User: The target is a type II toxin-antitoxin system HigB family toxin from Sphaerotilaceae.

Target sequence: MNVVSQTRLRLFWTTHPTAKGSLANWYRTVSHARWTCFADVRKTYNSADLVGNFVVFNIGDYFRVVVDIAYATRHVYIKHVFTHPEYERWNP

Starting nanobody, numbered sequentially along its chain: QVQLVESGGGLVRTGGSLRLSCAASGSTSNIGRFKWYRQAPGLQREWIATISKDGKGFYASSVEGRFTGSRENEETVYLYLNNLEPEDTAVYYCEVRDRLTGESYWGQGTQVTVSS

Predicted starting complex, target first:
Amino acid sequence: MNVVSQTRLRLFWTTHPTAKGSLANWYRTVSHARWTCFADVRKTYNSADLVGNFVVFNIGDYFRVVVDIAYATRHVYIKHVFTHPEYERWNP
Amino acid sequence: QVQLVESGGGLVRTGGSLRLSCAASGSTSNIGRFKWYRQAPGLQREWIATISKDGKGFYASSVEGRFTGSRENEETVYLYLNNLEPEDTAVYYCEVRDRLTGESYWGQGTQVTVSS
């Protein structure tokens, strides 16, 4: 998948250094993935959830990545990177 | 299809307490966290609490320290409302989402009225 943008991940782990390894690994995994539907996403990340049209990834116990996926164009748009408390307060 | 039923609302004096409940039924295998909202007359619906799948509570600043969520099981949560103020007067709703479809399910709401 084409992930947009790695800059949002780098900005987040600058202020949350403990997220760097897991977010970098997530970025690499998604960049090599070939997802055509949400079922494919859950084969890669079985804890992924739909929230409306957003896909939410659990990155370790403490971090969340919220994306919009355009399957037809193979794009993954990073909308938010949250700590767990920030995610639970987020209401789209 | 998920059905939610809120209960436990009522009339209470300032400083009083209530326990709200939300019970899910139907196709509940893919529900996760429960959210609590409230809506006062003429205002937008306000998020007030999330009870996570493991039962951990997260709260809006307006209610933190006064309201406590708990989870009895996969299908039932409570919201304990303590030190109630007239500003807490609202209809209280619970919501869940199907984690596979992203679809939201809402209860009918339960009225909480706090008198001075």

Model: All structures and binding effects discussed here are computed predictions rather than laboratory measurements.

User: How does F58Y + R97L + L100I in the binder affect the predicted favourability of binding?

Model: It is essentially unaffected, so the starting design remains the parent sequence. In CDR2, Y58 still rests against the target's P85 and E88 but loses the contact F58 makes with H84. In CDR3, L97 takes over the packing against target V51, and I100 that against target R42. This suggests that position 97 can do without a positive charge.

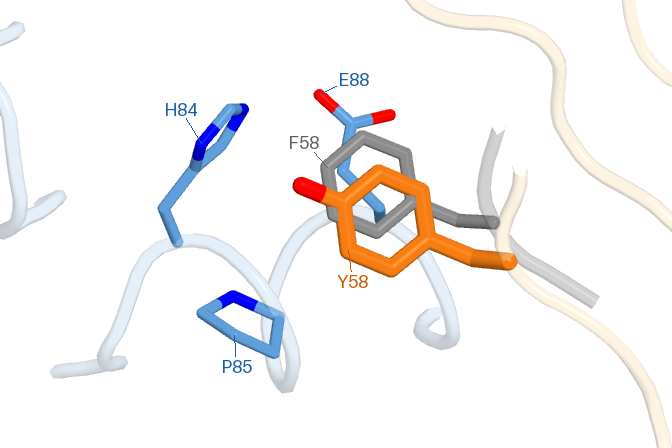
F58Y beside target H84, P85 and E88, with the old side chain gray, the new one orange and target residues blue. Throughout, dashed lines are the polar contacts of just the one model drawn; the text counts only contacts that most of the models share.

User: Is the binder predicted to be improved by R33Q + F58V?

Model: It appears not; modelled binding worsens. R33, in CDR1, hydrogen-bonds to target Y87 and forms a salt bridge with E88, which neutral glutamine cannot reproduce. The binder shifts, leaving Q33 grazing target N58 and R64, and V58 against target D61, Y62 and H84. Binder K35 and Y37 give up their hydrogen bonds in the target's W90 and N91 region and turn to E88. The original residues may help hold the binder in register.

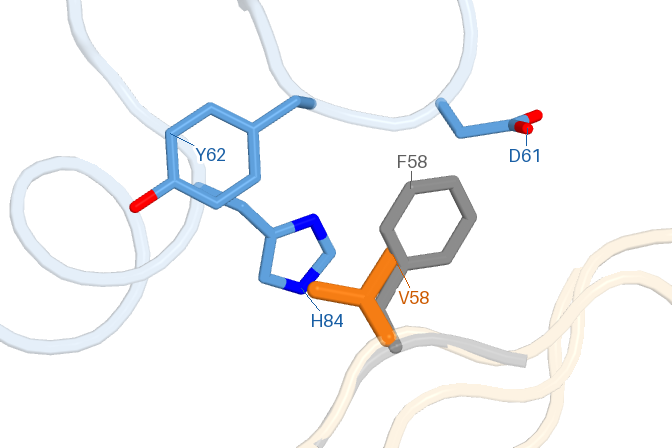
F58V with target D61, Y62 and H84, the old binder laid onto the new pose.

User: Statement: Y59V + R97T + L100I would impair recognition of the target. True?

Model: True; predicted recognition is severely impaired, and no reliable binding pose emerges. In the parent sequence, Y59 only brushes target R89, while R97 and L100 lie against target V51 and R42. L100I is tolerated in the first mutant, so suspicion falls more on the short, branched residues at 59 and 97, though neither is tested alone.

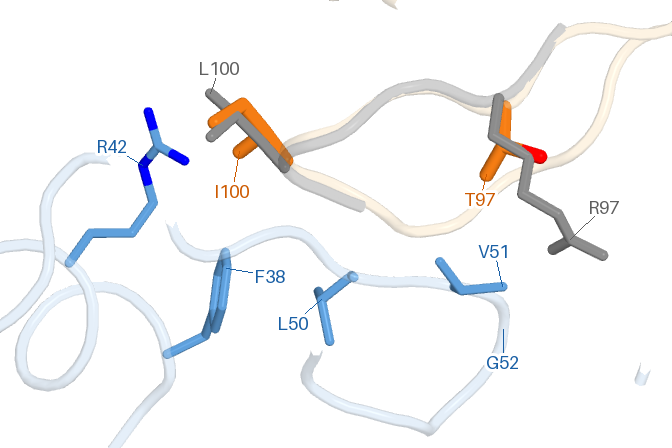
R97T + L100I laid onto the parent's pose, near target R42 and V51.

User: Is the R33Y + D98E mutant expected to bind less well than the parent sequence?

Model: Yes, far weaker binding is predicted, with no dependable placement on the target. Tyrosine cannot replace the salt bridge from R33 to target E88, a plausible cause. Binder D98 hardly reaches target L50, so the contacts say little about the effect of lengthening it.

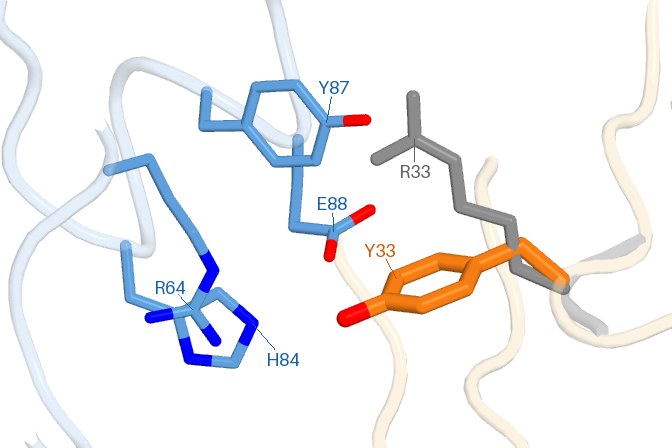
R33Y laid onto the parent's pose, near target Y87 and E88.

User: Pick the right word for the predicted binding of R99N + G102S: stronger or weaker?

Model: Weaker, by a wide predicted margin, and the complex becomes uncertain. R99 forms a salt bridge with target D49, though it also sits near the like-charged R42. The backbones of R99 and G102 hydrogen-bond to those of target L50 and G52. Asparagine gives up the salt bridge, while serine may restrict a backbone shape that glycine allows. This mutant cannot separate the two effects.

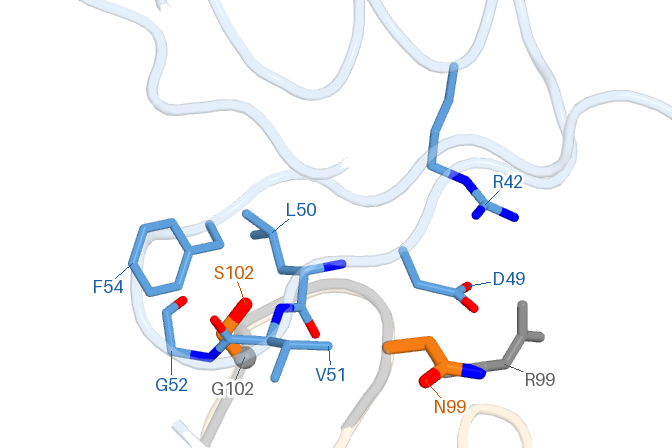
R99N + G102S laid onto the parent's pose, near target R42, D49, L50 and G52.

User: Does R33L + F58W + R99Y hurt modelled binding?

Model: Yes, badly; no convincing pose is found. The binder loses the arginines that pair with target E88 and D49, and puts a larger ring where F58 meets target H84, P85 and E88. Lost charge pairing, crowding or both could be responsible.

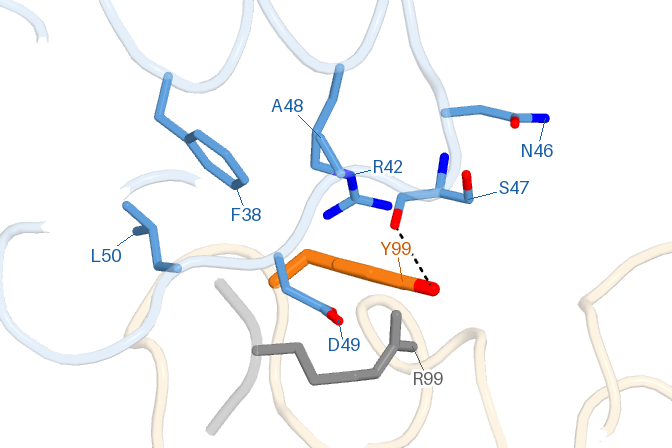
R99Y near target R42, D49 and L50.

User: How does F58Y + Y59F affect the predicted favourability of binding?

Model: It goes up, and this mutant becomes the parent sequence. Y58 packs against target P85 and E88, dropping the H84 contact. Where Y59 only skims target R89, F59 makes a backbone hydrogen bond to it. Binder R33 stops packing against E88 but keeps the salt bridge. Since the new bond uses the backbone, any benefit from phenylalanine is probably indirect, perhaps a small adjustment of CDR2. Neither mutation can take sole credit.

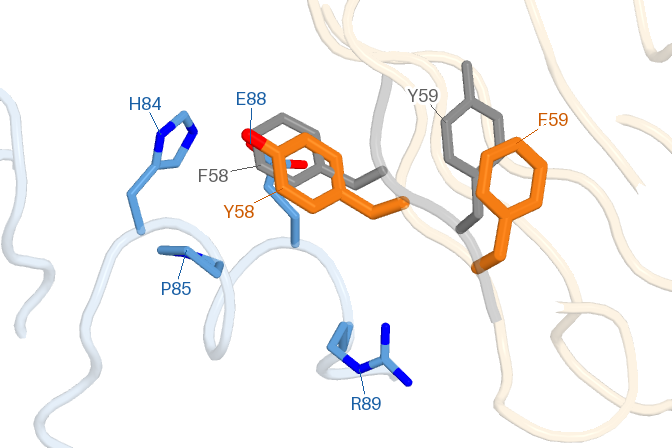
F58Y + Y59F beside target H84, P85, E88 and R89.

User: Is the binder predicted to be improved by R97I + R99Y + T101L?

Model: It appears not; modelled binding worsens sharply, and the pose is unresolved. These mutations replace the CDR3 residues that meet target V51 and D49, along with T101, which lies at the fringe of L50. Trading polar side chains for largely hydrophobic ones may suit this partly charged surface poorly. R99Y is also in an earlier poor mutant, again with companions.

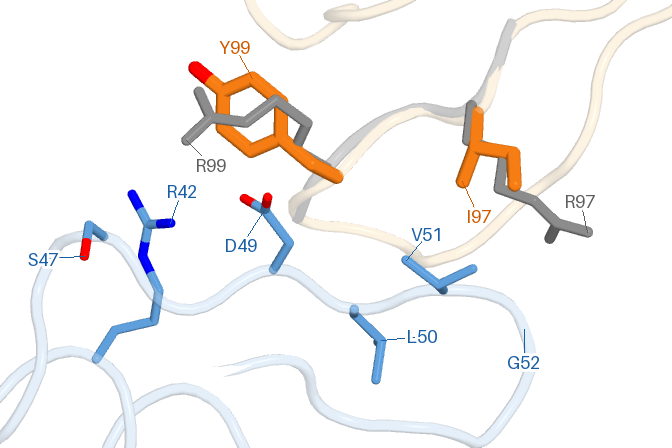
R99Y + R97I near target R42, D49, L50 and V51.

User: Statement: S52F + R97Y + L100W would impair recognition of the target. True?

Model: True; predicted recognition falls steeply, leaving no trustworthy pose. Binder S52 sits just within reach of target E88, where phenylalanine would put a bulky nonpolar ring beside a charge. Rings also replace the residues resting on target V51 and R42. Crowding somewhere is plausible, but no individual ring can be blamed.

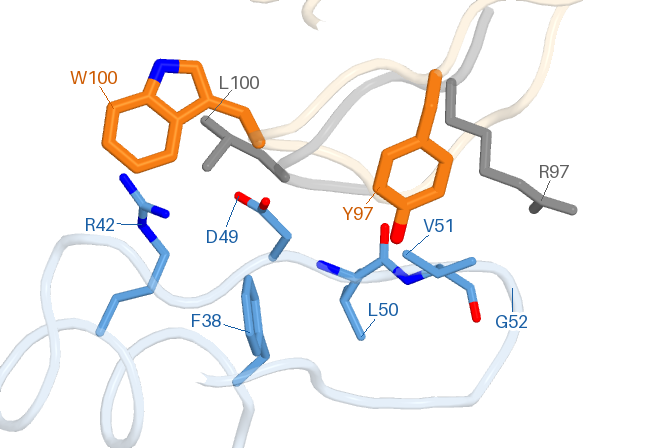
L100W + R97Y laid onto the parent's pose, near target F38, R42 and V51.

User: Would the R33V + F59D + R99I mutant be expected to bind less well than the parent sequence?

Model: Yes, much weaker binding is predicted, without a settled pose. Valine and isoleucine cannot supply R33's hydrogen bonds to target Y87 or the salt bridges to E88 and D49. Aspartate also removes the ring at 59, which may support the backbone that bonds to target R89.

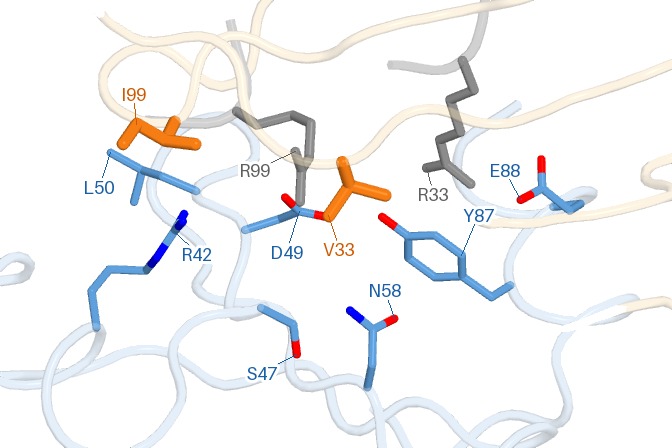
R99I + R33V near target D49, L50, Y87 and E88.

User: For Y58A + L100I, is predicted binding stronger or weaker?

Model: It is predicted to be far weaker, and the binder cannot be placed reliably. Alanine removes the ring that covers target P85 and E88, while isoleucine reshapes the contact with target R42. Because L100I is tolerated in the first mutant, the missing ring is the likelier cause. Aromatic faces generally stack well against proline.

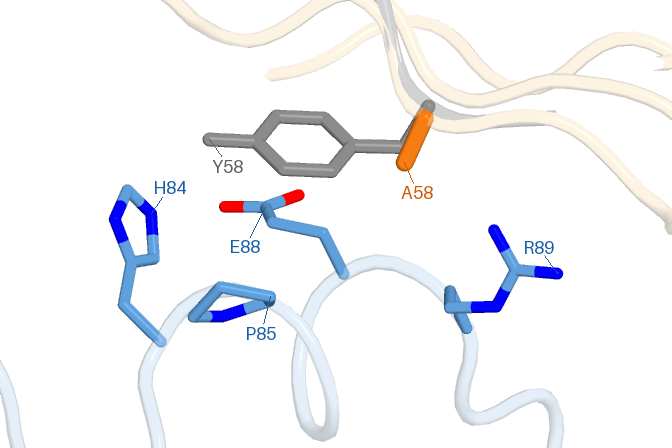
Y58A laid onto the parent's pose, near target P85 and E88.

User: Does R97M + L100V hurt modelled binding?

Model: Yes, greatly, with no credible pose remaining. Methionine could in principle cover target V51 as R97 does, while valine may be too short to reach target R42. Still, leucine and isoleucine are tolerated at these positions in the first mutant, and the contacts do not explain so large a difference.

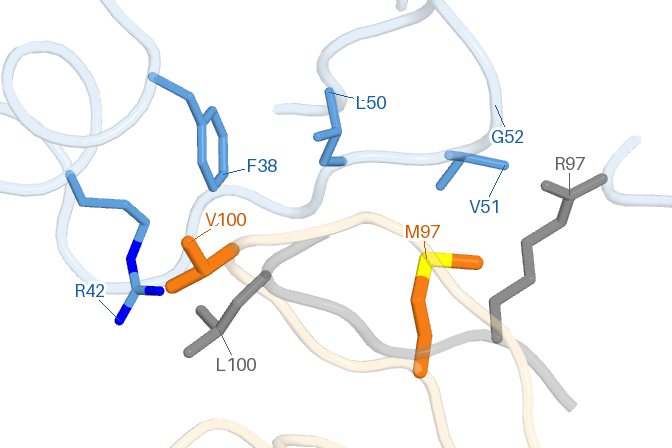
R97M + L100V near target F38, R42 and V51.

User: How does R33T + Y58N + F59W affect the predicted favourability of binding?

Model: It goes down steeply, and the binding mode is unclear. Threonine lacks the reach and charge that R33 offers target Y87 and E88, asparagine lacks the ring that rests on P85, and tryptophan adds bulk near R89. Together they probably undermine the grip on this helix.

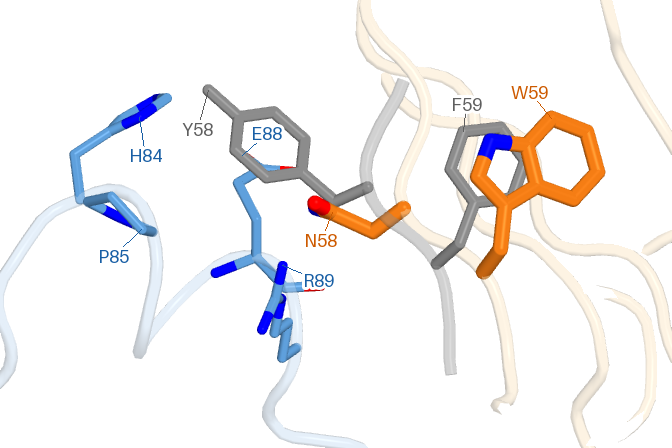
Y58N + F59W near target P85, E88 and R89.

User: Is the binder predicted to be improved by F59Y + L100R + T101S?

Model: It appears not; modelled binding is much worse. Y59 keeps the backbone hydrogen bond to target R89, so that bond does not require phenylalanine. S101, like T101, scarcely meets target L50. However, R100 abandons the packing against target R42 and only grazes F38 and L50, and binder G102 loses its backbone bond to target G52. Repulsion between the arginines may be displacing CDR3.

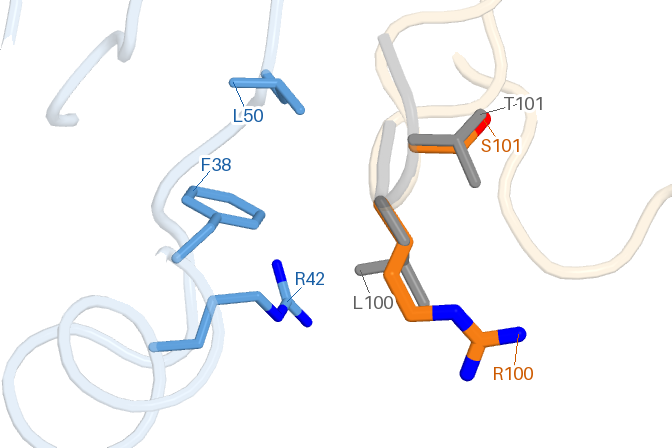
L100R + T101S near target F38, R42 and L50.

User: Statement: R33F + Y58A + G102K would impair recognition of the target. True?

Model: True; predicted recognition is heavily impaired, and no firm pose is found. The mutant lacks both the salt bridge to target E88 and the ring against P85. It also puts a long side chain where G102 pairs with the backbone of target G52. Any of these could be costly.

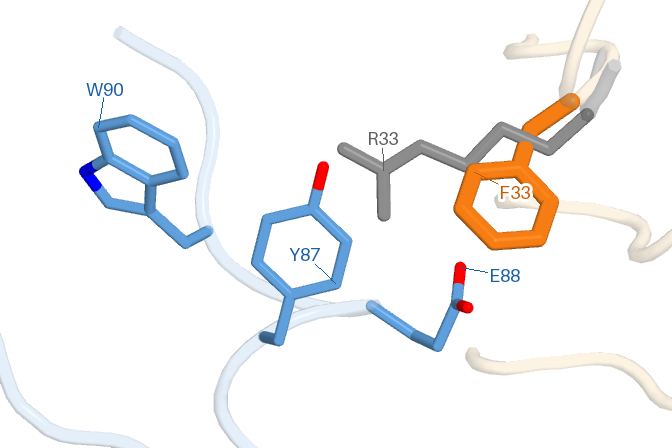
R33F laid onto the parent's pose, near target Y87, E88 and W90.

User: Is the R97Y + R99N + L100Y mutant expected to bind less well than the parent sequence?

Model: No; far better binding is predicted, and it becomes the parent sequence. Y97 extends the packing from target V51 to G52 and P92. N99 gives up the salt bridge with target D49 but still packs there and keeps the backbone bond to L50. It also replaces the like-charge encounter with R42 by a backbone hydrogen bond. Y100 covers target F38 as well as R42, and binder R33 gains a hydrogen bond to the backbone of target W90.

Broader packing and less repulsion probably act together. R97Y and R99N each appear in an earlier poor mutant, so their effects seem to depend on the accompanying mutations.

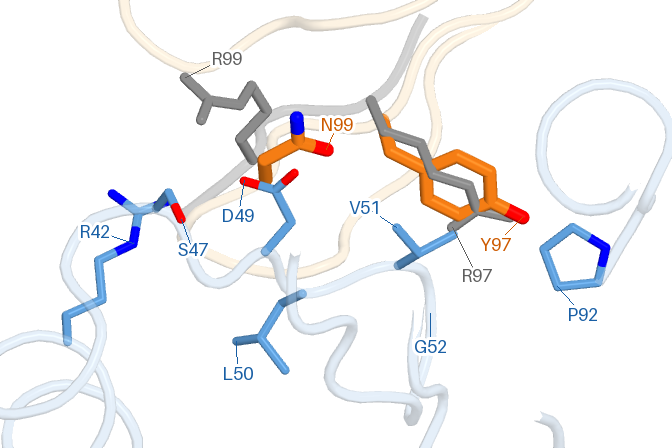
R99N + R97Y beside target R42, D49, L50, V51, G52 and P92.

User: Which design is best overall, and what does this target want from a binder?

Model: The best carries F58Y + Y59F + R97Y + R99N + L100Y. It has a confidently modelled interface and is predicted to bind far better than the starting design.

Final sequence: QVQLVESGGGLVRTGGSLRLSCAASGSTSNIGRFKWYRQAPGLQREWIATISKDGKGYFASSVEGRFTGSRENEETVYLYLNNLEPEDTAVYYCEVYDNYTGESYWGQGTQVTVSS

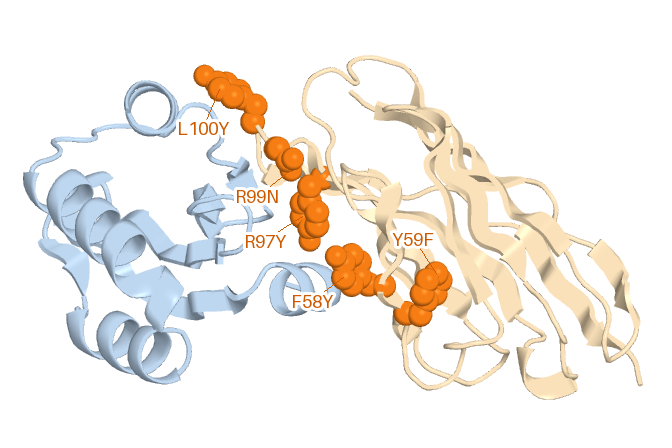
The final complex, with the target pale blue, the binder pale orange and side chains that differ from the start as orange spheres.

The predictions favor a binder that holds two patches. Along target P85 to N91, they favor arginine at 33 to pair with E88, tyrosine or phenylalanine at 58 against P85, and phenylalanine at 59 alongside Y58. Binder K35, W47, T50 and S52 add hydrogen bonds and packing here, although the first three are never varied.

Around target F38, R42 and D49 to G52, they favor tyrosines at 97 and 100 for broad packing, combined with neutral, polar asparagine at 99. Glycine stays at 102, pairing backbone to backbone with target G52.

The predictions disfavor replacing R33 or G102, shrinking position 58, putting hydrophobic residues at 99, and placing positive charge near target R42. Because every mutant combines mutations, these preferences are inferences from combinations.